User: The target is the damage-inducible protein DinB from Maricaulis, or possibly one domain of it. The site combines helical surfaces with a largely hydrophobic stretch near the chain's end.

Target sequence: MRAHFLQLADYNGWANQRIYAATREIGAEARSRDIGAYFGSLQGTLTHILVADHLWMARLLEQPAPHARLDETPTADFEALWAARREQDAATRAFIAGLDDAAILADFDYKDMGGNPRTLPRRIILTHMFNHATHHRGQAHHQLTQLGLAEPPPLDLPYFVLDLV

Starting minibinder, 83 residues: QSYDNLSDEAFLAYMYFEGMRHGFEDMYEKGHPLLNDEYSDEFLEEFFDFYENADFSDPDFEEKLFEMMDELDEFLDYLKEKK

A model of the two together, with the target as the first chain:
């Protein structure tokens, strides 16, 4: 159980580095262009993933919510965004590394964005975080193609497991 | 099919294999050079067939899944050395 979530955390960090490097490569105008995406731009898509992760991690750490809304833009500076992404990926991995299997399987009580009490096993919360991140990285990968990057970096799981380029 | 019939360990193993299956299927269709040998052809045919024919109501499904997991680990070790 714990080893599985550590592998997902390592994949998540690896995939984020690849998508952020490609996003830097295409340049500031392209990554910030409003292309009609659900979150406006490619950088907006990456911002949403980070904001969602910040909110879930704050809940798991029993800390105050760091953002008021899921569509918040904490920074417009891409390098600051990427630094915050690296910090969150390290924090997520460290959180999982500090859990045992019993804690991962156990119910966790928290409040949603509306302040309503909720209960979910930590394994479900962690699965949702990684699934949500993968879903929106898929959108970002497609947006890179739309913005003219001919071959966005592969993010498929075998590329991570086999350390392929 | 419903994942409610799987133990937690089997659910996680199957999610991992689903991701690996999707990735290998794309690599194989594109002719990735790491997969260009007879052993890769033989393993991946078995691996894709297992995934396509997965039946969560089979009382032996979890045993078969963990056996496939062991075979996948051996295949990954082979590819790491070939790489």
């Amino acid at each position: 159980m714990r080893a599985h979530f550590l592998q997902l955390a390592d994949y998540n960090g690896w995939a984020n580095q690849r998508i952020y490097a490609a996003t830097r490569e295409i340049g500031a105008e392209a990554r910030s262009r409003d292309i009609g995406a659900y979150f406006g731009s490619l950088q907006g898509t990456l911002t949403h993933i980070l904001v969602a992760d910040h909110l879930w991690m704050a809940r798991l750490l029993e800390q105050p919510a760091p953002h008021a809304r899921l569509d918040e833009t904490p920074t417009a500076d891409f390098e600051a965004l990427w630094a915050a992404r690296r910090e969150q990926d390290a924090a997520t991995r460290a959180f999982i590394a500090g859990l045992d299997d019993a804690a991962i399987l156990a119910d966790f009580d928290y409040k949603d964005m509306g302040g309503n009490p909720r209960t979910l096993p930590r394994r479900i919360i962690l699965t949702h975080m990684f699934n949500h991140a993968t879903h929106h990285r898929g959108q970002a990968h497609h947006q890179l193609t739309q913005l003219g990057l001919a071959e966005p970096p592969p993010l498929d799981l075998p590329y991570f497991v086999l350390d392929l380029v | 099919q419903s994942y409610d019939n799987l133990s937690d360990e089997a659910f996680l193993a199957y999610m991992y294999f689903e991701g690996m299956r999707h990735g290998f299927e794309d690599m194989y269709e594109k002719g990735h050079p790491l997969l260009n040998d007879e052993y890769s052809d033989e393993f991946l045919e078995e691996f894709f067939d297992f995934y396509e024919n997965a039946d969560f109501s089979d009382p032996d499904f979890e045993e078969k899944l963990f056996e496939m997991m062991d075979e996948l680990d051996e295949f990954l070790d082979y590819l790491k050395e070939k790489k």

How do they meet?

Advisor: The binder's first helix lies across the site, supported by a loop and the third helix. All structures and outcomes here are computed, with no binding measured.

User: In the binder's first helix, Leu12 rests against target Met1 and His4. Does histidine in place of Leu12 gain affinity?

Advisor: No, predicted affinity is about unchanged, so the start remains the running best. Histidine adds contact with target Phe5 and a hydrogen bond to His4, but binder Asp8 loses its salt bridge to target Arg123, perhaps cancelling the benefit.

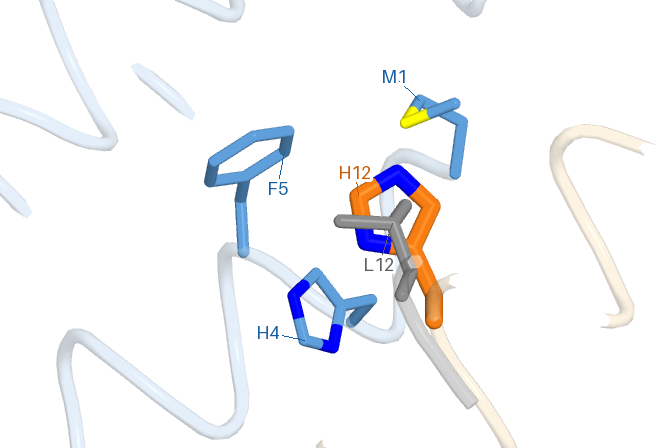
Histidine (orange) in place of Leu12 (gray), with target Met1, His4 and Phe5 in blue. Throughout, dashed lines are the polar contacts of just the one model drawn; the text follows the consensus of the predictions, so the two can differ.

User: Take threonine in place of both Leu12 and Tyr16, leucine in place of Gly19, and methionine in place of loop residue His32. Tyr16 contacts target Leu157, Gly19 grazes target Leu157 and Pro158, and His32 grazes target Tyr159 and Leu164. Is association disrupted?

Advisor: No, modelled association is essentially unaffected, and the start stays. Leu19 meets target Leu157 and Met32 meets target Tyr159, while the shorter Thr16 gives up Leu157. Gains and losses may balance.

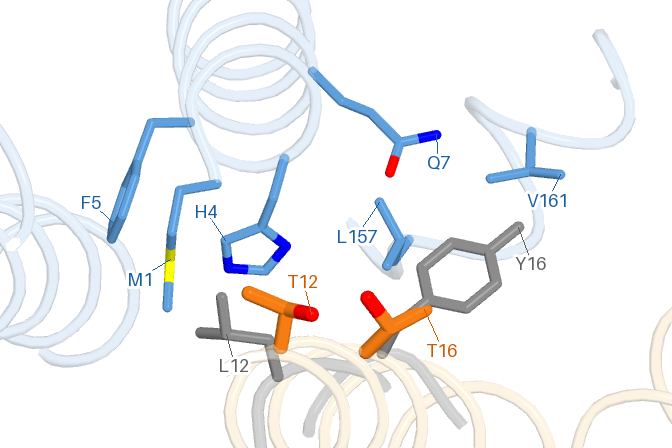
Threonine in place of Leu12 and Tyr16, near target Met1, His4 and Leu157.

User: Binder Phe24 lies against target Pro158 and Leu162, and binder Leu34 against target Leu164. Could tryptophan in place of Leu12, leucine in place of both Tyr16 and Phe24, and phenylalanine in place of Leu34 tighten the hold?

Advisor: No, the predicted hold is far looser, and the mutant is dropped. It has no reliable placement on the target. Reshaping several hydrophobic contacts may spoil the fit, but no single edit can be blamed.

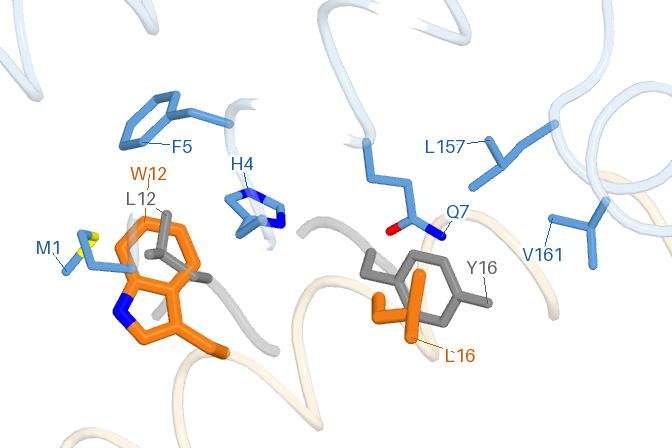
Tryptophan in place of Leu12 and leucine in place of Tyr16, near target Met1, His4 and Leu157.

User: Binder Leu76, in the third helix, touches target Val161 and Leu162. The binder's terminal Lys83 touches target Leu164 and hydrogen-bonds to Leu162's backbone. Summarise the effect of histidine in place of Leu12, tyrosine in place of Gly19, isoleucine in place of Leu76, and glutamine in place of Lys83.

Advisor: Enhanced binding is predicted, making this the running best. His12 adds target Phe5 and Arg123, hydrogen-bonding to the latter. Tyr19 lies against target Leu157 and hydrogen-bonds to Asn131. Ile76 keeps only Val161, and Gln83 only the backbone bond. The first helix's gains plausibly outweigh those losses, though credit belongs to the combination.

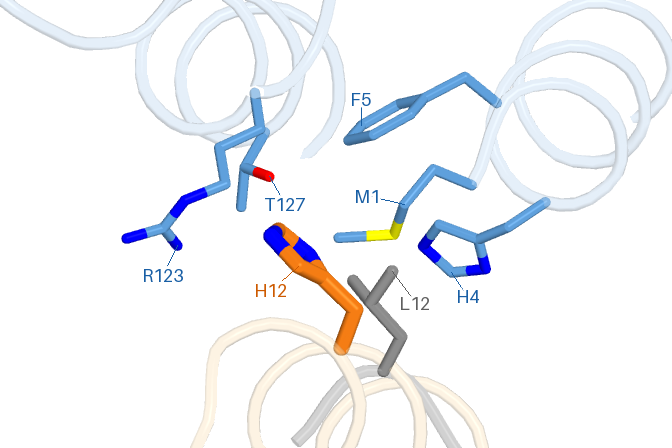
Histidine in place of Leu12, near target Met1, His4, Phe5 and Arg123.

User: Next come valine in place of that His12, phenylalanine in place of Tyr14, tyrosine in place of Arg21, and asparagine in place of His32. Neither Tyr14 nor Arg21 steadily touches the target. Should I expect a boost?

Advisor: No, expect a decline, so the running best stands. Binder Phe11 gains contact with target Ile124, but Val12 loses target Arg123, having no polar group to bond with it. That loss may contribute, as may the loop edit.

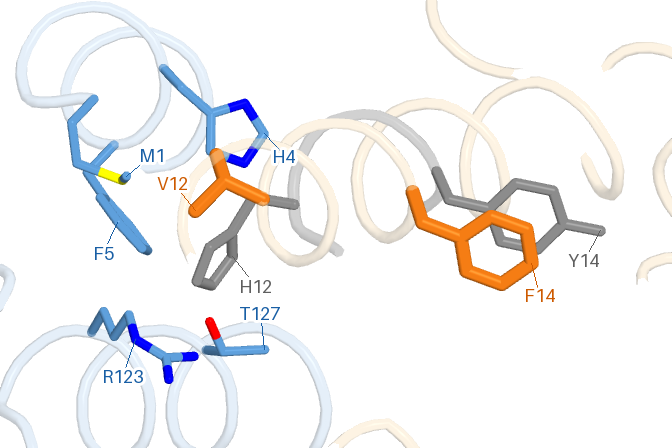
Valine in place of His12 and phenylalanine in place of Tyr14, with target His4, Phe5 and Arg123.

User: Binder Asp8 touches target Leu105 and forms a salt bridge with Arg123, while binder Met27 covers target Pro158 and Tyr159. Is affinity gained with glutamate in place of Asp8, methionine in place of Tyr19, aspartate in place of Met27, and phenylalanine in place of Ile76?

Advisor: No, predicted affinity falls sharply, and none is kept. No dependable complex emerges. One possible cause is that Asp27 brings negative charge to a hydrophobic patch near target Asp156.

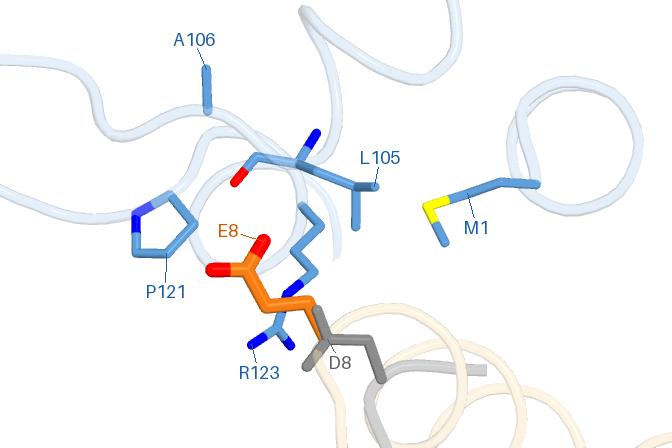
Glutamate in place of Asp8, near target Met1, Leu105 and Arg123.

User: Binder Asp8 pairs with target Arg123, and binder Phe24 and Met27 share target Pro158. Does leucine in place of all three, with serine in place of His32, disrupt association?

Advisor: Yes, modelled association is severely disrupted, and the mutant is discarded. The binder's position becomes uncertain. Removing the salt bridge while reshaping the hydrophobic face could be responsible.

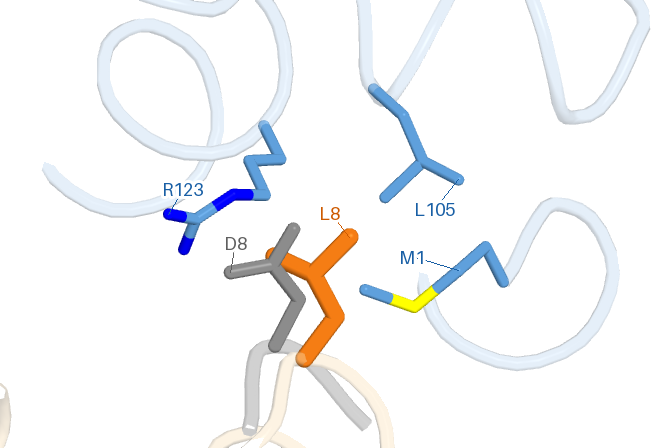
Leucine in place of Asp8, laid onto the earlier design's pose beside target Met1, Leu105 and Arg123.

User: Binder His32 only brushes target Tyr159 and Leu164. Could asparagine in place of His32, alone, tighten the hold?

Advisor: No, a far looser hold is predicted, so histidine stays. Asn32 still brushes Tyr159, and the small contact changes do not explain so large a drop.

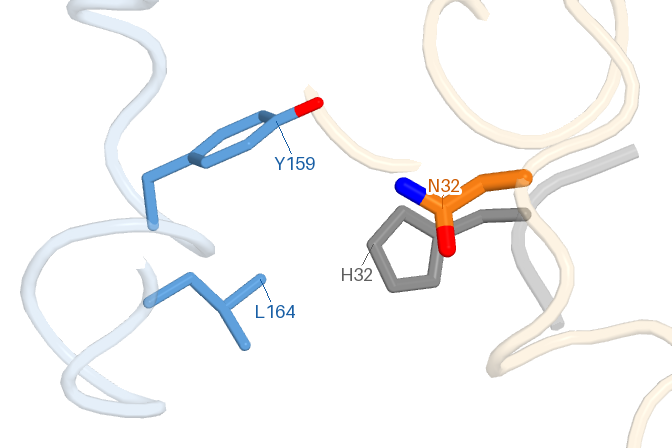
Asparagine in place of His32, near target Tyr159 and Leu164.

User: Ala13, in the binder's first helix, makes no lasting target contact. Summarise the consequence of glutamine in place of Ala13.

Advisor: Binding is predicted to improve, and Gln13 joins the running best. It makes no lasting contact either, so the interface offers no explanation.

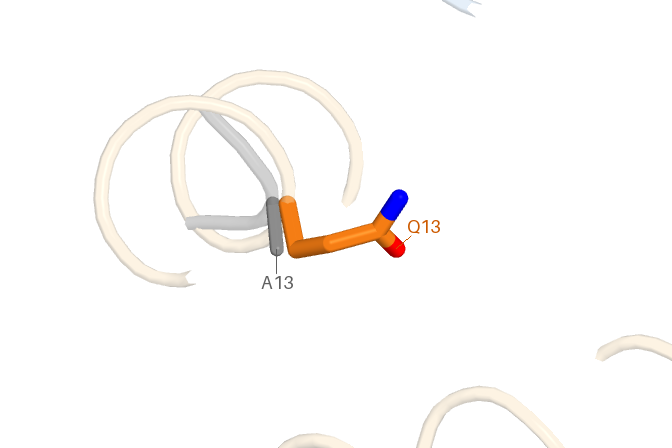
Glutamine in place of Ala13, with no target residue close enough to draw.

User: With Gln13 present, should I expect a boost from asparagine in place of His32, which skims target Tyr159 and Leu164?

Advisor: No, expect a decline, and histidine is retained. Asn32 skims only Tyr159, again leaving the cause unclear.

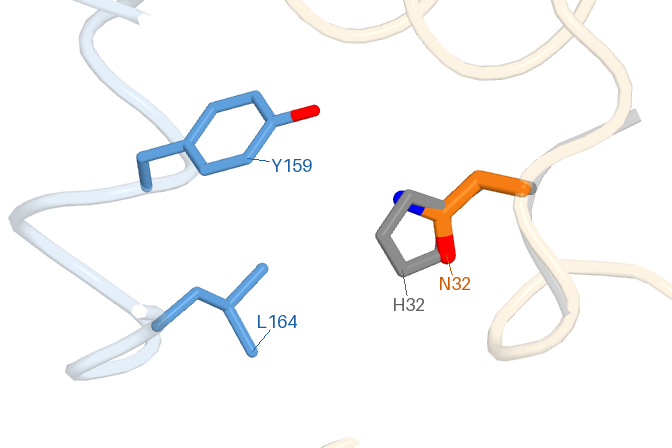
Asparagine in place of His32, beside target Tyr159 and Leu164.

User: Asp77, in the binder's third helix, has no regular target partner. Is glutamate in place of Asp77 a gain-of-affinity edit?

Advisor: No, computed affinity is about the same, and the edit is left out. Glu77 keeps the charge and also finds no partner, which probably explains it.

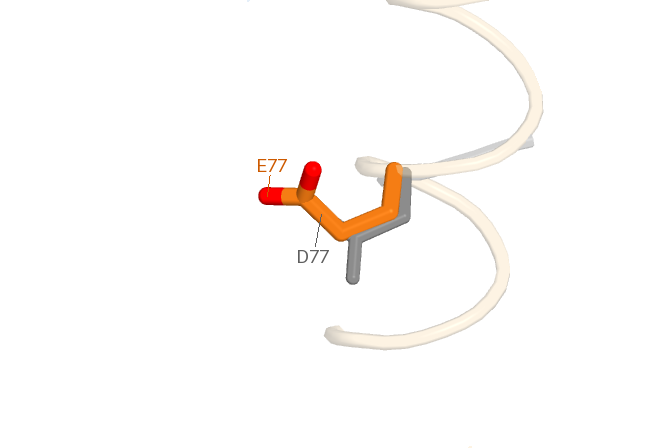
Glutamate in place of Asp77, with no target residue near enough to show.

User: Met15, in the binder's first helix, also lacks a consistent contact. Does tyrosine in place of Met15 disrupt association?

Advisor: No, predicted association is promoted, and this mutant becomes the running best. Tyr15 settles against target Leu8 and Thr127, and binder Phe11 meets target Ile124. The broad, rigid ring seems to cover surface that flexible methionine leaves unused.

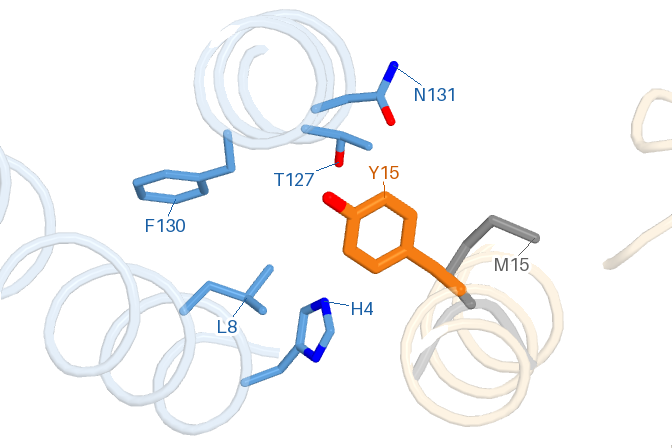
Tyrosine in place of Met15, near target Leu8, Thr127 and Phe130.

User: Could glutamate in place of Tyr15, which sits on target Leu8 and Thr127, give a tighter hold?

Advisor: No, the modelled hold loosens, so tyrosine stays. Glu15 loses Leu8 and only grazes target Thr127 and Asn131. A carboxylate probably suits this partly nonpolar surface poorly.

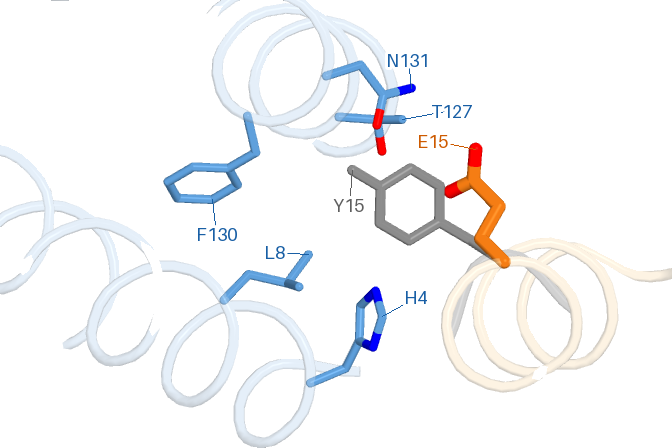
Glutamate in place of Tyr15, near target Leu8, Thr127 and Asn131.

User: Binder Tyr19 touches target Leu157 and hydrogen-bonds to Asn131. Summarise the consequence of arginine in place of Tyr19.

Advisor: Predicted binding is essentially unaltered, and Tyr19 remains. Arginine keeps both interactions, likely because it too offers a nonpolar stretch ending in a hydrogen-bonding group.

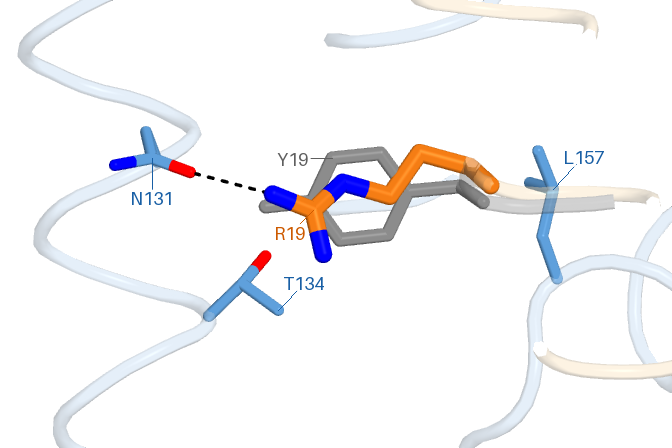
Arginine in place of Tyr19, near target Asn131, Thr134 and Leu157.

User: Binder His12 contacts target Met1, His4 and Phe5 and hydrogen-bonds to Arg123. Should I expect aspartate in place of His12 to boost binding?

Advisor: No, expect a decline, leaving the running best unchanged. Despite its negative charge, Asp12 loses Arg123, along with Phe5, and binder Phe11 leaves target Ile124. A new hydrogen bond from binder Tyr15 to target Asn131 apparently cannot compensate. Aspartate may be too short to span this patch.

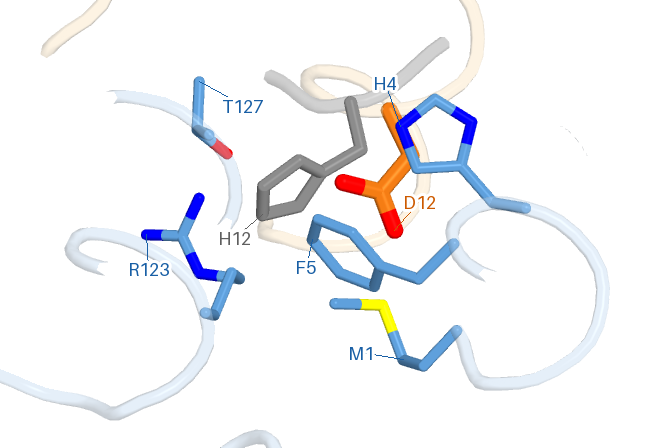
Aspartate in place of His12, near target Met1, His4, Phe5 and Arg123.

User: Binder Met20 nestles against target Leu157, Pro158 and Val161, while binder Asp8 and His12 engage target Arg123, and Tyr15 covers target Leu8 and Thr127. Is affinity gained with histidine in place of Asp8, glutamine in place of His12, leucine in place of Tyr15, and valine in place of Met20?

Advisor: No, predicted affinity drops steeply, and the mutant is set aside. No trustworthy binding arrangement appears. Losing the acidic partner for Arg123 while shrinking hydrophobic side chains is a plausible cause.

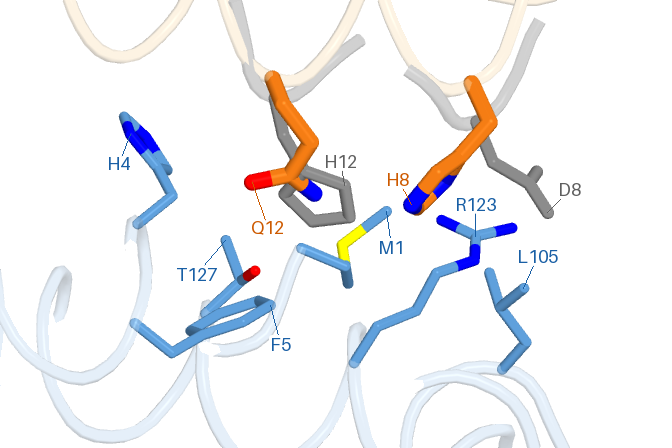
Glutamine in place of His12 and histidine in place of Asp8, near target His4, Leu105 and Arg123.

User: Which design is best overall?

Advisor: The one carrying His12, Gln13, Tyr15, Tyr19, Ile76 and Gln83. It is predicted to bind far better than the start, with a confidently modelled interface.

Final sequence: QSYDNLSDEAFHQYYYFEYMRHGFEDMYEKGHPLLNDEYSDEFLEEFFDFYENADFSDPDFEEKLFEMMDELDEFIDYLKEKQ

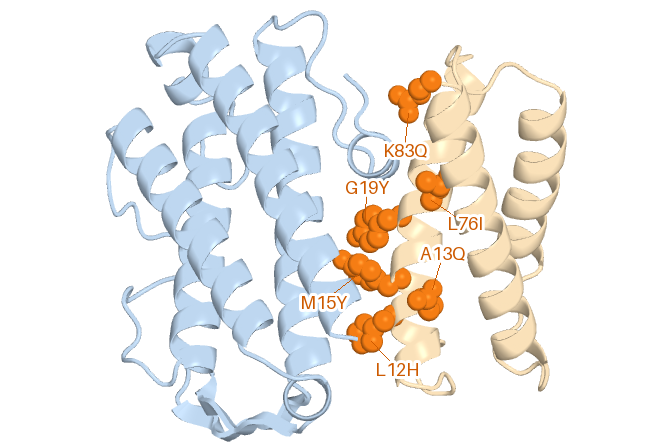
The final complex, with the target pale blue, the binder pale orange, and side chains that differ from the start as orange spheres.

User: What does this target want from a binder?

Advisor: The predictions favor an interface carried by the first helix. Binder Asp8 supplies negative charge for target Arg123, and His12 bridges from that arginine to the target's opening residues, although that edit alone changes little. Position 15 favors an aromatic ring over target Leu8 and Thr127. Position 19 suits a long side chain with a polar tip, tyrosine or arginine, reaching target Leu157 and Asn131.

Binder Tyr16, Met20, Phe24 and Met27 give hydrophobic cover to the target stretch from Leu157 to Leu164, helped by binder Leu34, Ile76 and Leu79. Gln13 and His32 are also favored, for reasons their contacts do not reveal.

The predictions disfavor aspartate at 12, glutamate at 15 and asparagine at 32. Every mutant replacing Asp8, Met20, Phe24, Met27 or Leu34 fares far worse, but each carries several edits, so the importance of those individual residues remains an inference.